The target is nucleoside diphosphate kinase from Methanothermobacter thermautotrophicus.

Target sequence: MEKSFVMLKPDAVKRRLAGRIIARFEDRGLKIVAFKMLQIPEDLAMEHYQEHREKPFFRDLVDYITSAPVIAMVIEGKDCISLIRKMVGATNPAEADLGTIRGDFALETGRNIIHASDSPESAEREIKLFFDESEICSYEMPDREMIYEE

Starting minibinder sequence: QSPKEEFEEFTENQKEDVLDVFQYYIEGLKEEAEENGSEEAKEKAEILKELAKKLFDNPESYEKFLELIR

Structure prediction before any mutation:
């Protein structure tokens, strides 16, 4: 089963949207296999944003993500990387469809509440950055046959 | 490679990283304007807000952002 990385940004955490967003993934039939709230350490933030290392805003980006706690999670399901990005909606919440997380819970692009991995390669990298293998759980979903047609 | 061309090659998430730092700067300027009554900080925050709104449709906004924070 495919896995993706999702992170609730500081604005989602401060607005107390975590429960509602988590429920969206489980209501869709996706499986949460790792979940934690954390204050991102500086070295982790620098690695997460490594593509911007040479940019003049790199330090401020690191300062941004380390300024408040976030909620990180790993979600498992069939084709979940692309599905989760559809569930998140457009980057500009005013253009995100109703029914998407951003379309239902956000108004402004600078307050767009959630990060989701954009490819299998980025999902693998981000999962490994934020979670030890021991933090990723294996368990059976009792309702699997009601969700998948196997 | 120009900043405009660089931004066009970013993934959606890399573009969103730029928006996150826009918001970080805007919040800092709003706090400065409230604490000091600075009209300059207030005006700069409004410029950044307009650039952020246009960022995904107008890669020139990224060039202007880089010039503003230089």
């Amino acid at each position: 089963m495919e896995k993706s990385f999702v992170m609730l940004k500081p604005d989602a955490v401060k607005r107390r949207l975590a429960g509602r967003i988590i429920a969206r993934f489980e209501d869709r039939g996706l499986k949460i296999v790792a979940f934690k709230m954390l204050q991102i350490p500086e070295d982790l933030a620098m690695e997460h944003y490594q593509e911007h290392r040479e940019k003049p805003f790199f330090r401020d980006l690191v300062d941004y993500i380390t300024s408040a706690p976030v909620i990180a999670m790993v979600i498992e399901g069939k084709d979940c990387i692309s599905l989760i990005r559809k569930m998140v909606g457009a980057t500009n919440p005013a253009e995100a469809d109703l029914g998407t997380i951003r379309g239902d819970f956000a108004l402004e692009t600078g307050r767009n509440i959630i990060h989701a991995s954009d490819s299998p390669e980025s999902a693998e990298r981000e999962i490994k950055l934020f979670f030890d293998e021991s933090e990723i759980c294996s368990y059976e979903m009792p309702d699997r046959e009601m969700i998948y047609e196997e | 490679q120009s900043p405009k061309e660089e931004f066009e090659e970013f993934t959606e998430n890399q573009k969103e990283d730029v928006l996150d730092v826009f918001q970080y700067y805007i919040e800092g300027l709003k706090e400065e304007a409230e604490e000091n009554g600075s009209e300059e900080a207030k005006e700069k925050a409004e410029i950044l807000k307009e650039l952020a709104k246009k960022l995904f449709d107008n890669p020139e906004s990224y060039e202007k952002f880089l010039e503003l924070i230089r």

All structures and changes in binding described here are predictions from a computational model that scores interfaces, and none has been measured.

## Variant 1: positions 65 and 69

With the starting design as the baseline, what do Phe65→Lys and Ile69→Val do in the binder's fourth helix?

Result: The variant is far inferior by the score. Phe65 and Ile69 both rest against the target's Phe57, and Ile69 also meets its Pro56. Neither replacement keeps a steady contact. The binder's Arg70 gains a salt bridge to target Asp60, but this apparently cannot make up for the lost hydrophobic cover.

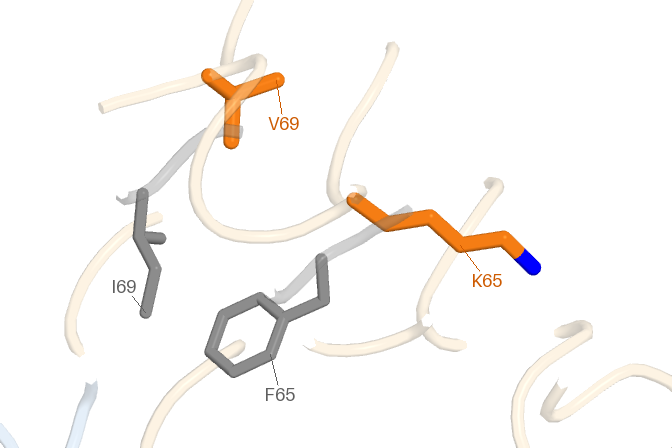
Phe65→Lys and Ile69→Val, with the old binder overlaid on the new pose, old side chains in gray and new ones in orange; target residues, blue in close-ups, are too distant to appear. Throughout, dashed lines are the polar contacts of just the one model drawn; the text follows the consensus of the predictions, so the two can differ.

## Variant 2: positions 25 and 56

How does the binder fare with Tyr25→Met in its second helix and Phe56→Met in its third?

Result: It is superior by the score and becomes the baseline. Met25 still lies against the target's Asp60 but gives up the tyrosine's hydrogen bond, while Met56 only grazes target Thr91, where the phenylalanine packed. Flexible methionines may settle more easily than rings, though the contacts do not explain the gain or say which replacement supplies it.

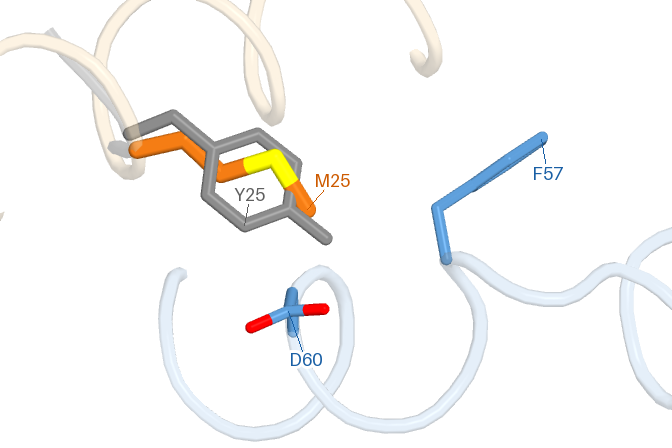
Tyr25→Met beside target Phe57 and Asp60.

## Variant 3: positions 6 and 24

What follows from Glu6→Asp in the first helix, together with Tyr24→Phe in the second?

Result: The score is about level, so the baseline stays. The shorter Asp6 loses the salt bridge to the target's Lys55, and Phe24 meets target Asp63 and Tyr64 as the tyrosine does. Both that bridge and the hydroxyl at position 24 seem dispensable.

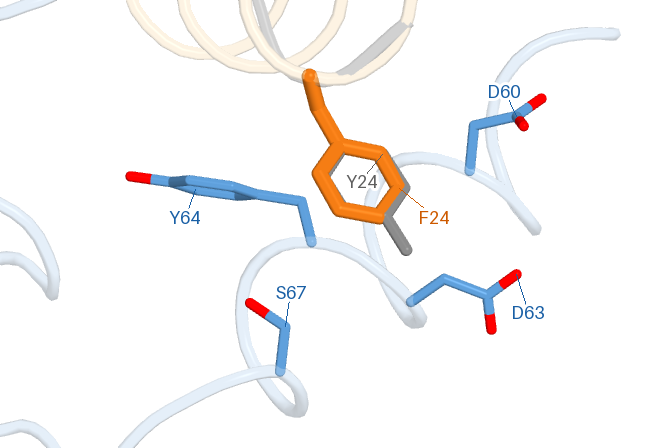
Tyr24→Phe near target Asp60, Asp63, Tyr64 and Ser67.

## Variant 4: positions 10 and 24

Suppose Tyr24→Phe comes instead with Phe10→Val, in the loop before the second helix. What then?

Result: By the score, this pair is far inferior. Phe10 lies against the target's His52 and Lys55, and the small valine holds neither. Phe24 keeps its contacts and adds target Ser67. Since variant 3 tolerates Phe24, the missing ring at position 10 is the likelier cause.

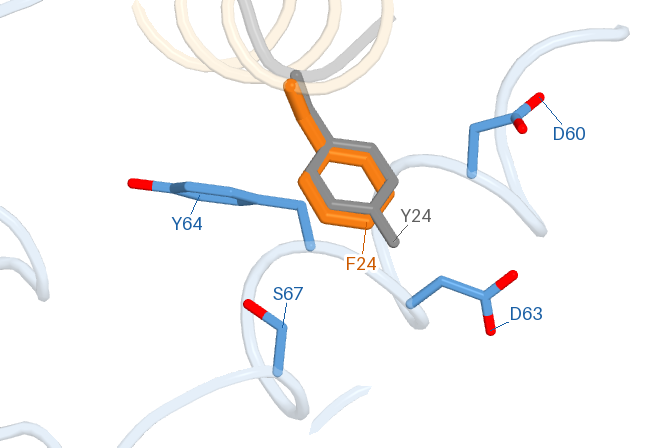
Tyr24→Phe with target Asp63, Tyr64 and their neighbors.

## Variant 5: positions 10 and 13

How do Phe10→Leu and, early in the second helix, Asn13→Asp compare with the baseline?

Result: They are inferior by the score. Leu10 reaches the target's His52 but not its Lys55. Asn13 hydrogen-bonds to target Arg85 and the backbone of Ala116; Asp13 forms a salt bridge with Arg85, but loses the backbone bond and puts negative charge beside target Asp118. The binder's Thr11 also loses its hydrogen bond to Asp118. A neutral amide probably suits these mixed charges, although Leu10 may share the cost.

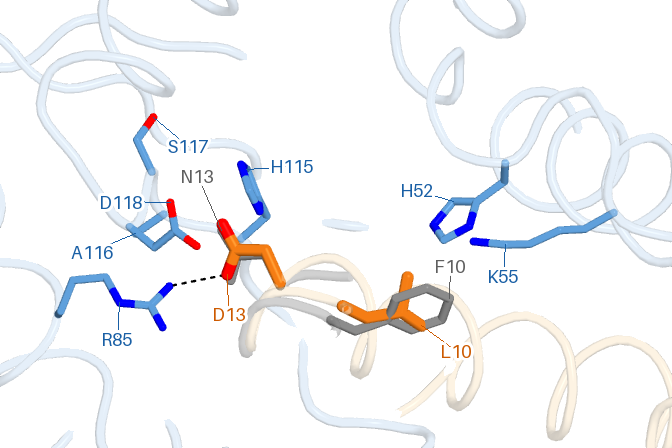
Phe10→Leu and Asn13→Asp among target His52, Lys55, Arg85, Ala116 and Asp118.

## Variant 6: positions 16 and 27

What happens with Glu16→Phe and Glu27→Met, both in the second helix?

Result: The score rates the variant inferior. Glu16 forms a hydrogen bond with the target's Thr91 and a salt bridge with its Arg102, while Glu27 pairs with target Arg111. Phe16 offers only packing, against Thr91, Arg102 and Asn112, and Met27 merely brushes Arg111. These arginines appear to prefer acidic partners.

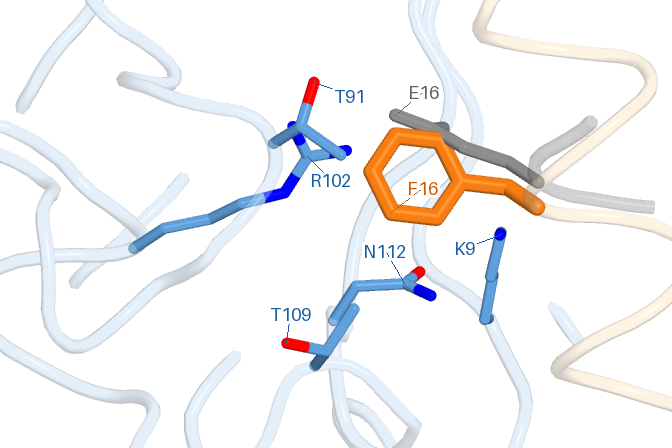
Glu16→Phe near target Thr91, Arg102 and Asn112.

## Variant 7: position 62

What is the effect of Tyr62→Lys alone, in the fourth helix?

Result: It is far inferior by the score. Tyr62 is among the binder side chains surrounding the target's Phe57. With lysine there, the model cannot place the binder reliably, so new contacts cannot be read. A charged, flexible chain is presumably a poor substitute for the tyrosine ring.

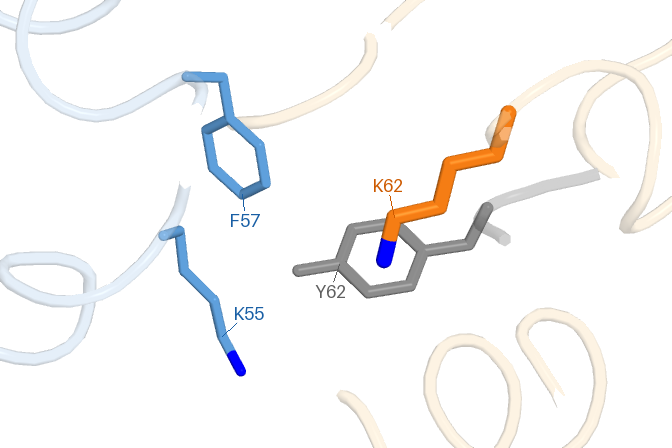
Tyr62→Lys with target Lys55 and Phe57.

## Variant 8: positions 25 and 62

And what of Tyr62→Phe combined with Met25→Gln?

Result: This variant is also far inferior by the score. Phe62 still meets the target's Phe57, and Gln25 trades packing for a hydrogen bond with target Asp60. Contact with Asp60 also shifts from the binder's Val21 to its Tyr24. These modest changes hardly explain so large a drop, which could reflect polarity at 25, the missing hydroxyl at 62, or both.

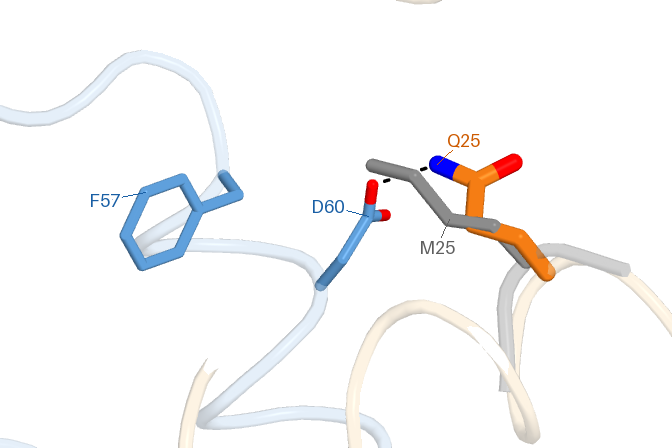
Met25→Gln beside target Phe57 and Asp60.

## Variant 9: position 20

Where does Asp20→Ser, midway along the second helix, leave the design?

Result: It ends up inferior by the score. Serine retains the contact with the target's Tyr64 but cannot keep the aspartate's salt bridge to target Lys9. As the replacement comes alone, it is good evidence that this charge pair supports predicted binding.

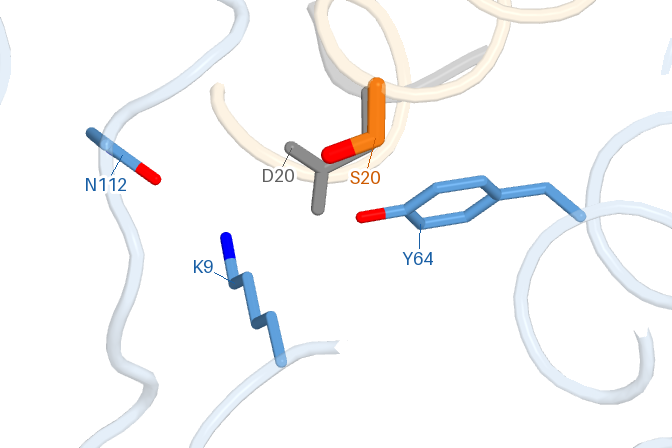
Asp20→Ser near target Lys9, Tyr64 and Asn112.

## Variant 10: positions 24 and 62

How does the score respond to Tyr24→Phe with Tyr62→His?

Result: The variant is far inferior. Phe24 preserves the contacts with the target's Asp63 and Tyr64, whereas the smaller, more polar His62 scarcely reaches target Phe57. Position 62 is the likelier source, since every variant that removes its tyrosine falls sharply.

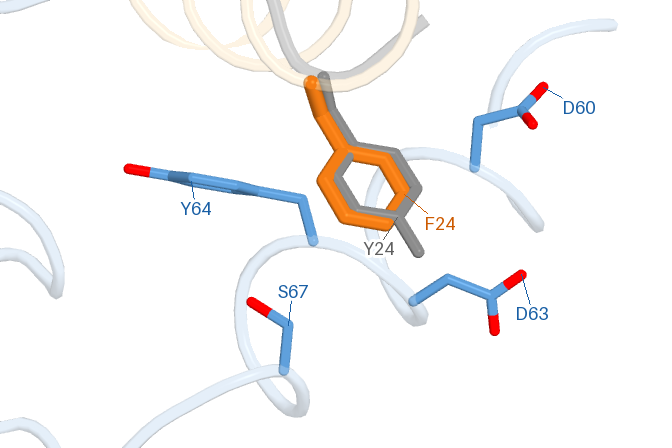
Tyr24→Phe alongside target Asp60, Asp63, Tyr64 and Ser67.

## Variant 11: positions 56 and 66

What comes of Met56→Lys in the third helix and Leu66→Ile in the fourth?

Result: The pair is inferior by the score. Lys56 exchanges a faint touch on the target's Thr91 for a salt bridge with its Glu95, while the binder's Glu12 loses a hydrogen bond to Thr91. Ile66 meets target Pro56 and Phe57 as leucine does, though its branching may suit the helix less. The cause is unresolved, but a new salt bridge evidently guarantees nothing.

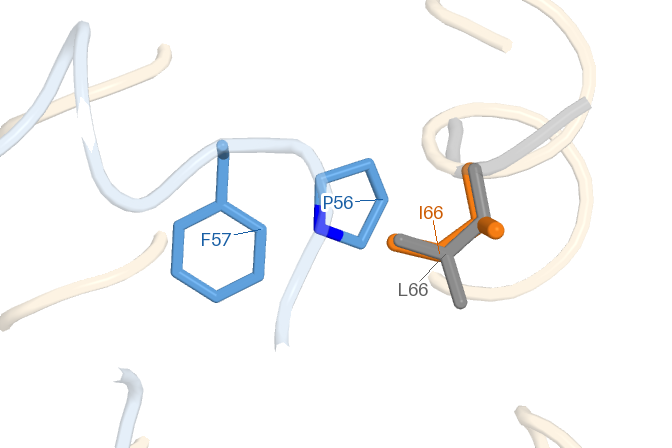
Leu66→Ile against target Pro56 and Phe57.

## Variant 12: positions 10 and 12

What do Phe10→Tyr in the loop and Glu12→Asp at the start of the second helix bring?

Result: They are superior by the score, and both enter the baseline. Tyr10 keeps a ring against the target's His52, though it leaves Lys55. Asp12 loses the hydrogen bond to target Thr91 and only skims that residue and Arg85. The contacts do not account for the gain. Aspartate often stabilizes the beginning of a helix, which might help, but neither replacement is tested alone.

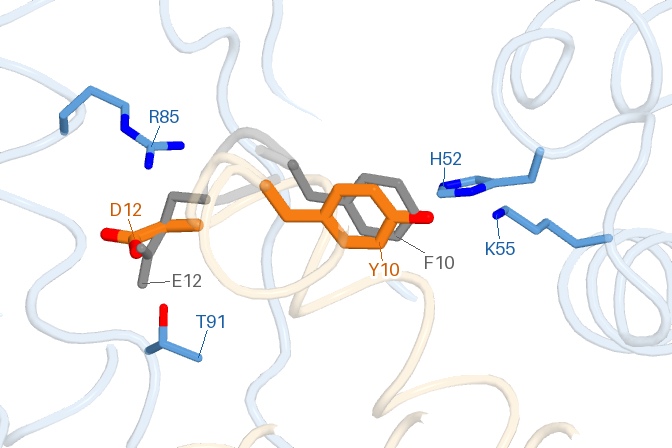
Phe10→Tyr and Glu12→Asp with target His52, Lys55, Arg85 and Thr91.

## Variant 13: positions 21 and 52

What changes with Val21→Ala in the second helix and Ala52→Lys in the third?

Result: The score hardly moves, and the baseline is retained. Ala21 keeps the target's Phe57 but loses its Asp60 and Leu61, while binder position 52 has no lasting target contact either way. Touching Phe57 may be enough at position 21, unless the replacements offset each other.

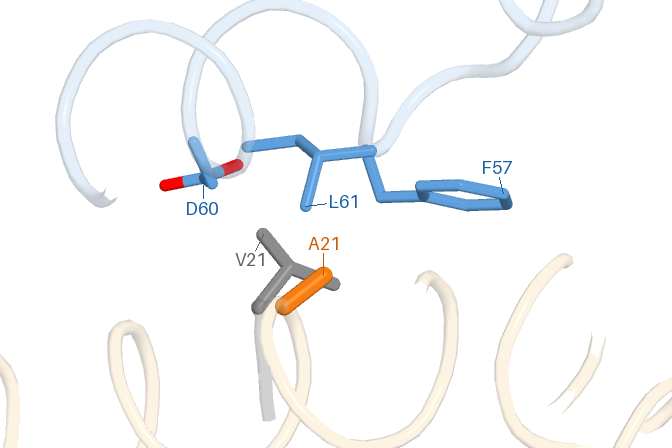
Val21→Ala near target Phe57, Asp60 and Leu61.

## Variant 14: position 47

How does Ile47→Arg, in the third helix, affect the design?

Result: It is essentially tied by the score and is not kept. Neither side chain engages the target steadily, which probably explains why so large a chemical change matters so little.

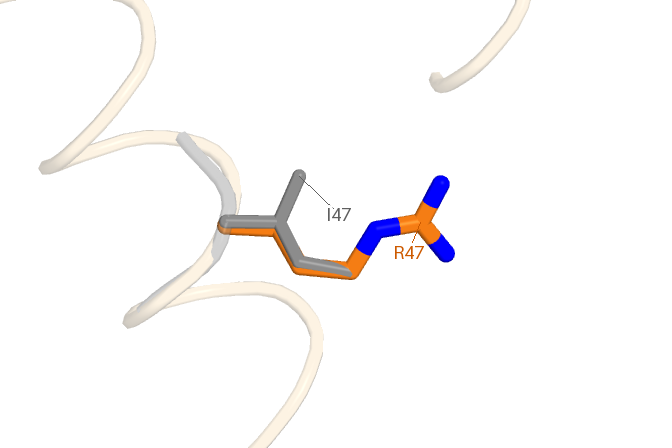
Ile47→Arg, with no target residue near enough to draw.

## Variant 15: position 55

What about Leu55→Ile in the same helix?

Result: Neither superior nor inferior by the score, it leaves the baseline in place. These similar hydrophobic residues both lack a steady target contact, so little difference is to be expected.

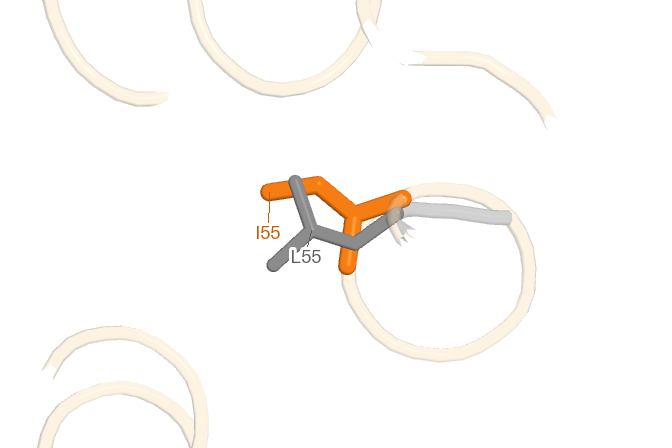
Leu55→Ile, with no target residue in drawing range.

## Variant 16: positions 17 and 27

How does the second helix take to Asp17→Phe and Glu27→Tyr?

Result: The score marks this variant far inferior. Asp17 hydrogen-bonds to the target's His52 and lies against its Tyr49 and Leu61. Phe17 keeps the latter contacts, reaches target His115 and removes a like charge near target Glu51, but loses His52. Tyr27 gives up the salt bridge to target Arg111. The lost polar pairings probably outweigh the added packing.

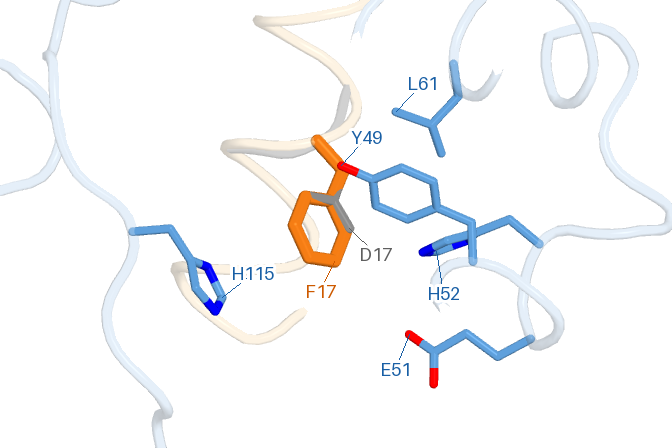
Asp17→Phe among target Tyr49, Glu51, His52, Leu61 and His115.

## Variant 17: positions 12 and 14

What is the outcome of Asp12→Phe and Gln14→Leu, early in the second helix?

Result: Together they are far inferior by the score, and the binder's position becomes uncertain. In the baseline, Gln14 hydrogen-bonds to the target's Glu51, and Asp12 sits near its Arg85 and Thr91. Leucine's side chain cannot make that bond, and hydrophobic residues plausibly suit this polar region poorly.

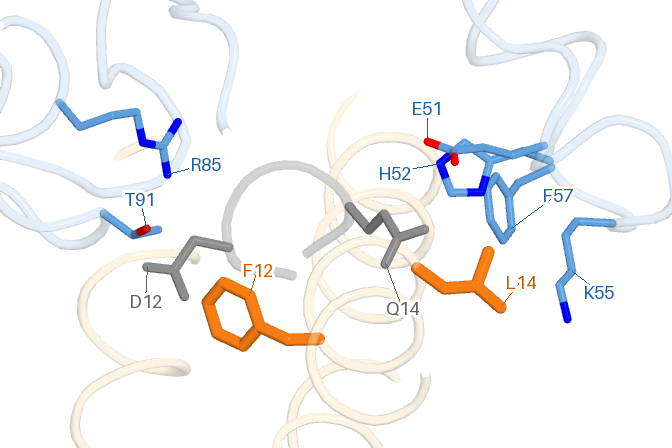
Asp12→Phe and Gln14→Leu overlaid on the baseline pose, near target Glu51, His52, Arg85 and Thr91.

## Variant 18: position 22

What does Phe22→Met do in the second helix?

Result: It proves superior by the score and joins the baseline. Neither residue has a steady target contact, so the interface offers no direct explanation. Methionine may ease packing within the binder.

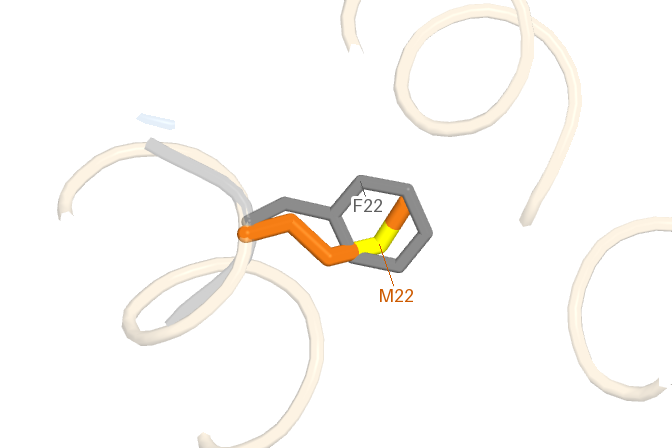
Phe22→Met, with no target residue close enough to show.

## Variant 19: positions 12 and 23

How do Asp12→Arg and Gln23→Phe fare in the second helix?

Result: They are far inferior by the score, with no dependable placement of the binder. Arg12 would bring positive charge near the target's Arg85, and Phe23 could crowd the loop at target Gly110 and Arg111, where glutamine fits. Either is a possible cause.

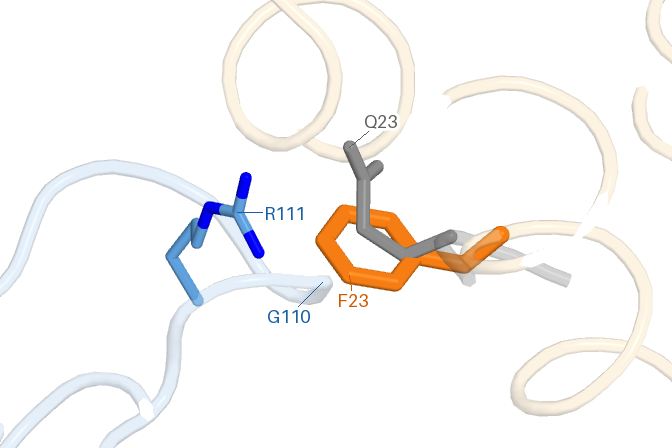
Gln23→Phe overlaid on the baseline pose, beside target Gly110 and Arg111.

## The resulting design

The best design is variant 18, which carries Phe10→Tyr, Glu12→Asp, Phe22→Met, Tyr25→Met and Phe56→Met. It is far superior to the start by the score, and its interface is predicted with confidence.

Final sequence: QSPKEEFEEYTDNQKEDVLDVMQYMIEGLKEEAEENGSEEAKEKAEILKELAKKLMDNPESYEKFLELIR

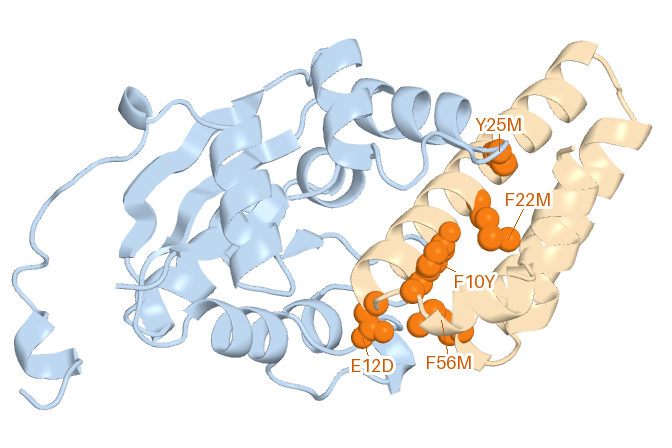
The whole complex, with the target pale blue, the binder pale orange and the side chains that differ from the start as orange spheres.

## What the predictions favor

The predictions favor hydrophobic cover around the target's Pro56 and Phe57, supplied by the binder's Val18, Val21, Met25, Tyr62, Phe65, Leu66 and Ile69. Tyrosine is preferred at 62, and an aromatic ring at binder position 10 appears to suit target His52.

Along the binder's second helix, they favor matched polar partners: Asp20 for target Lys9, Glu16 for Arg102, Glu27 for Arg111 and Asp17 for His52. The binder's neutral Asn13 and Gln14 provide hydrogen bonds, and its Asp12 and Gln23 belong to the preferred combination. Of these, only Asp20 is tested alone. Methionine is favored at 22 and, as a pair, at 25 and 56, while binder positions 6, 21, 24, 47, 52 and 55 tolerate the replacements tried.

The predictions argue against lysine in the cluster around target Phe57, a small side chain at binder position 10, and hydrophobic replacements for the second helix's polar contacts. In these variants, a new salt bridge is never enough to make a design superior.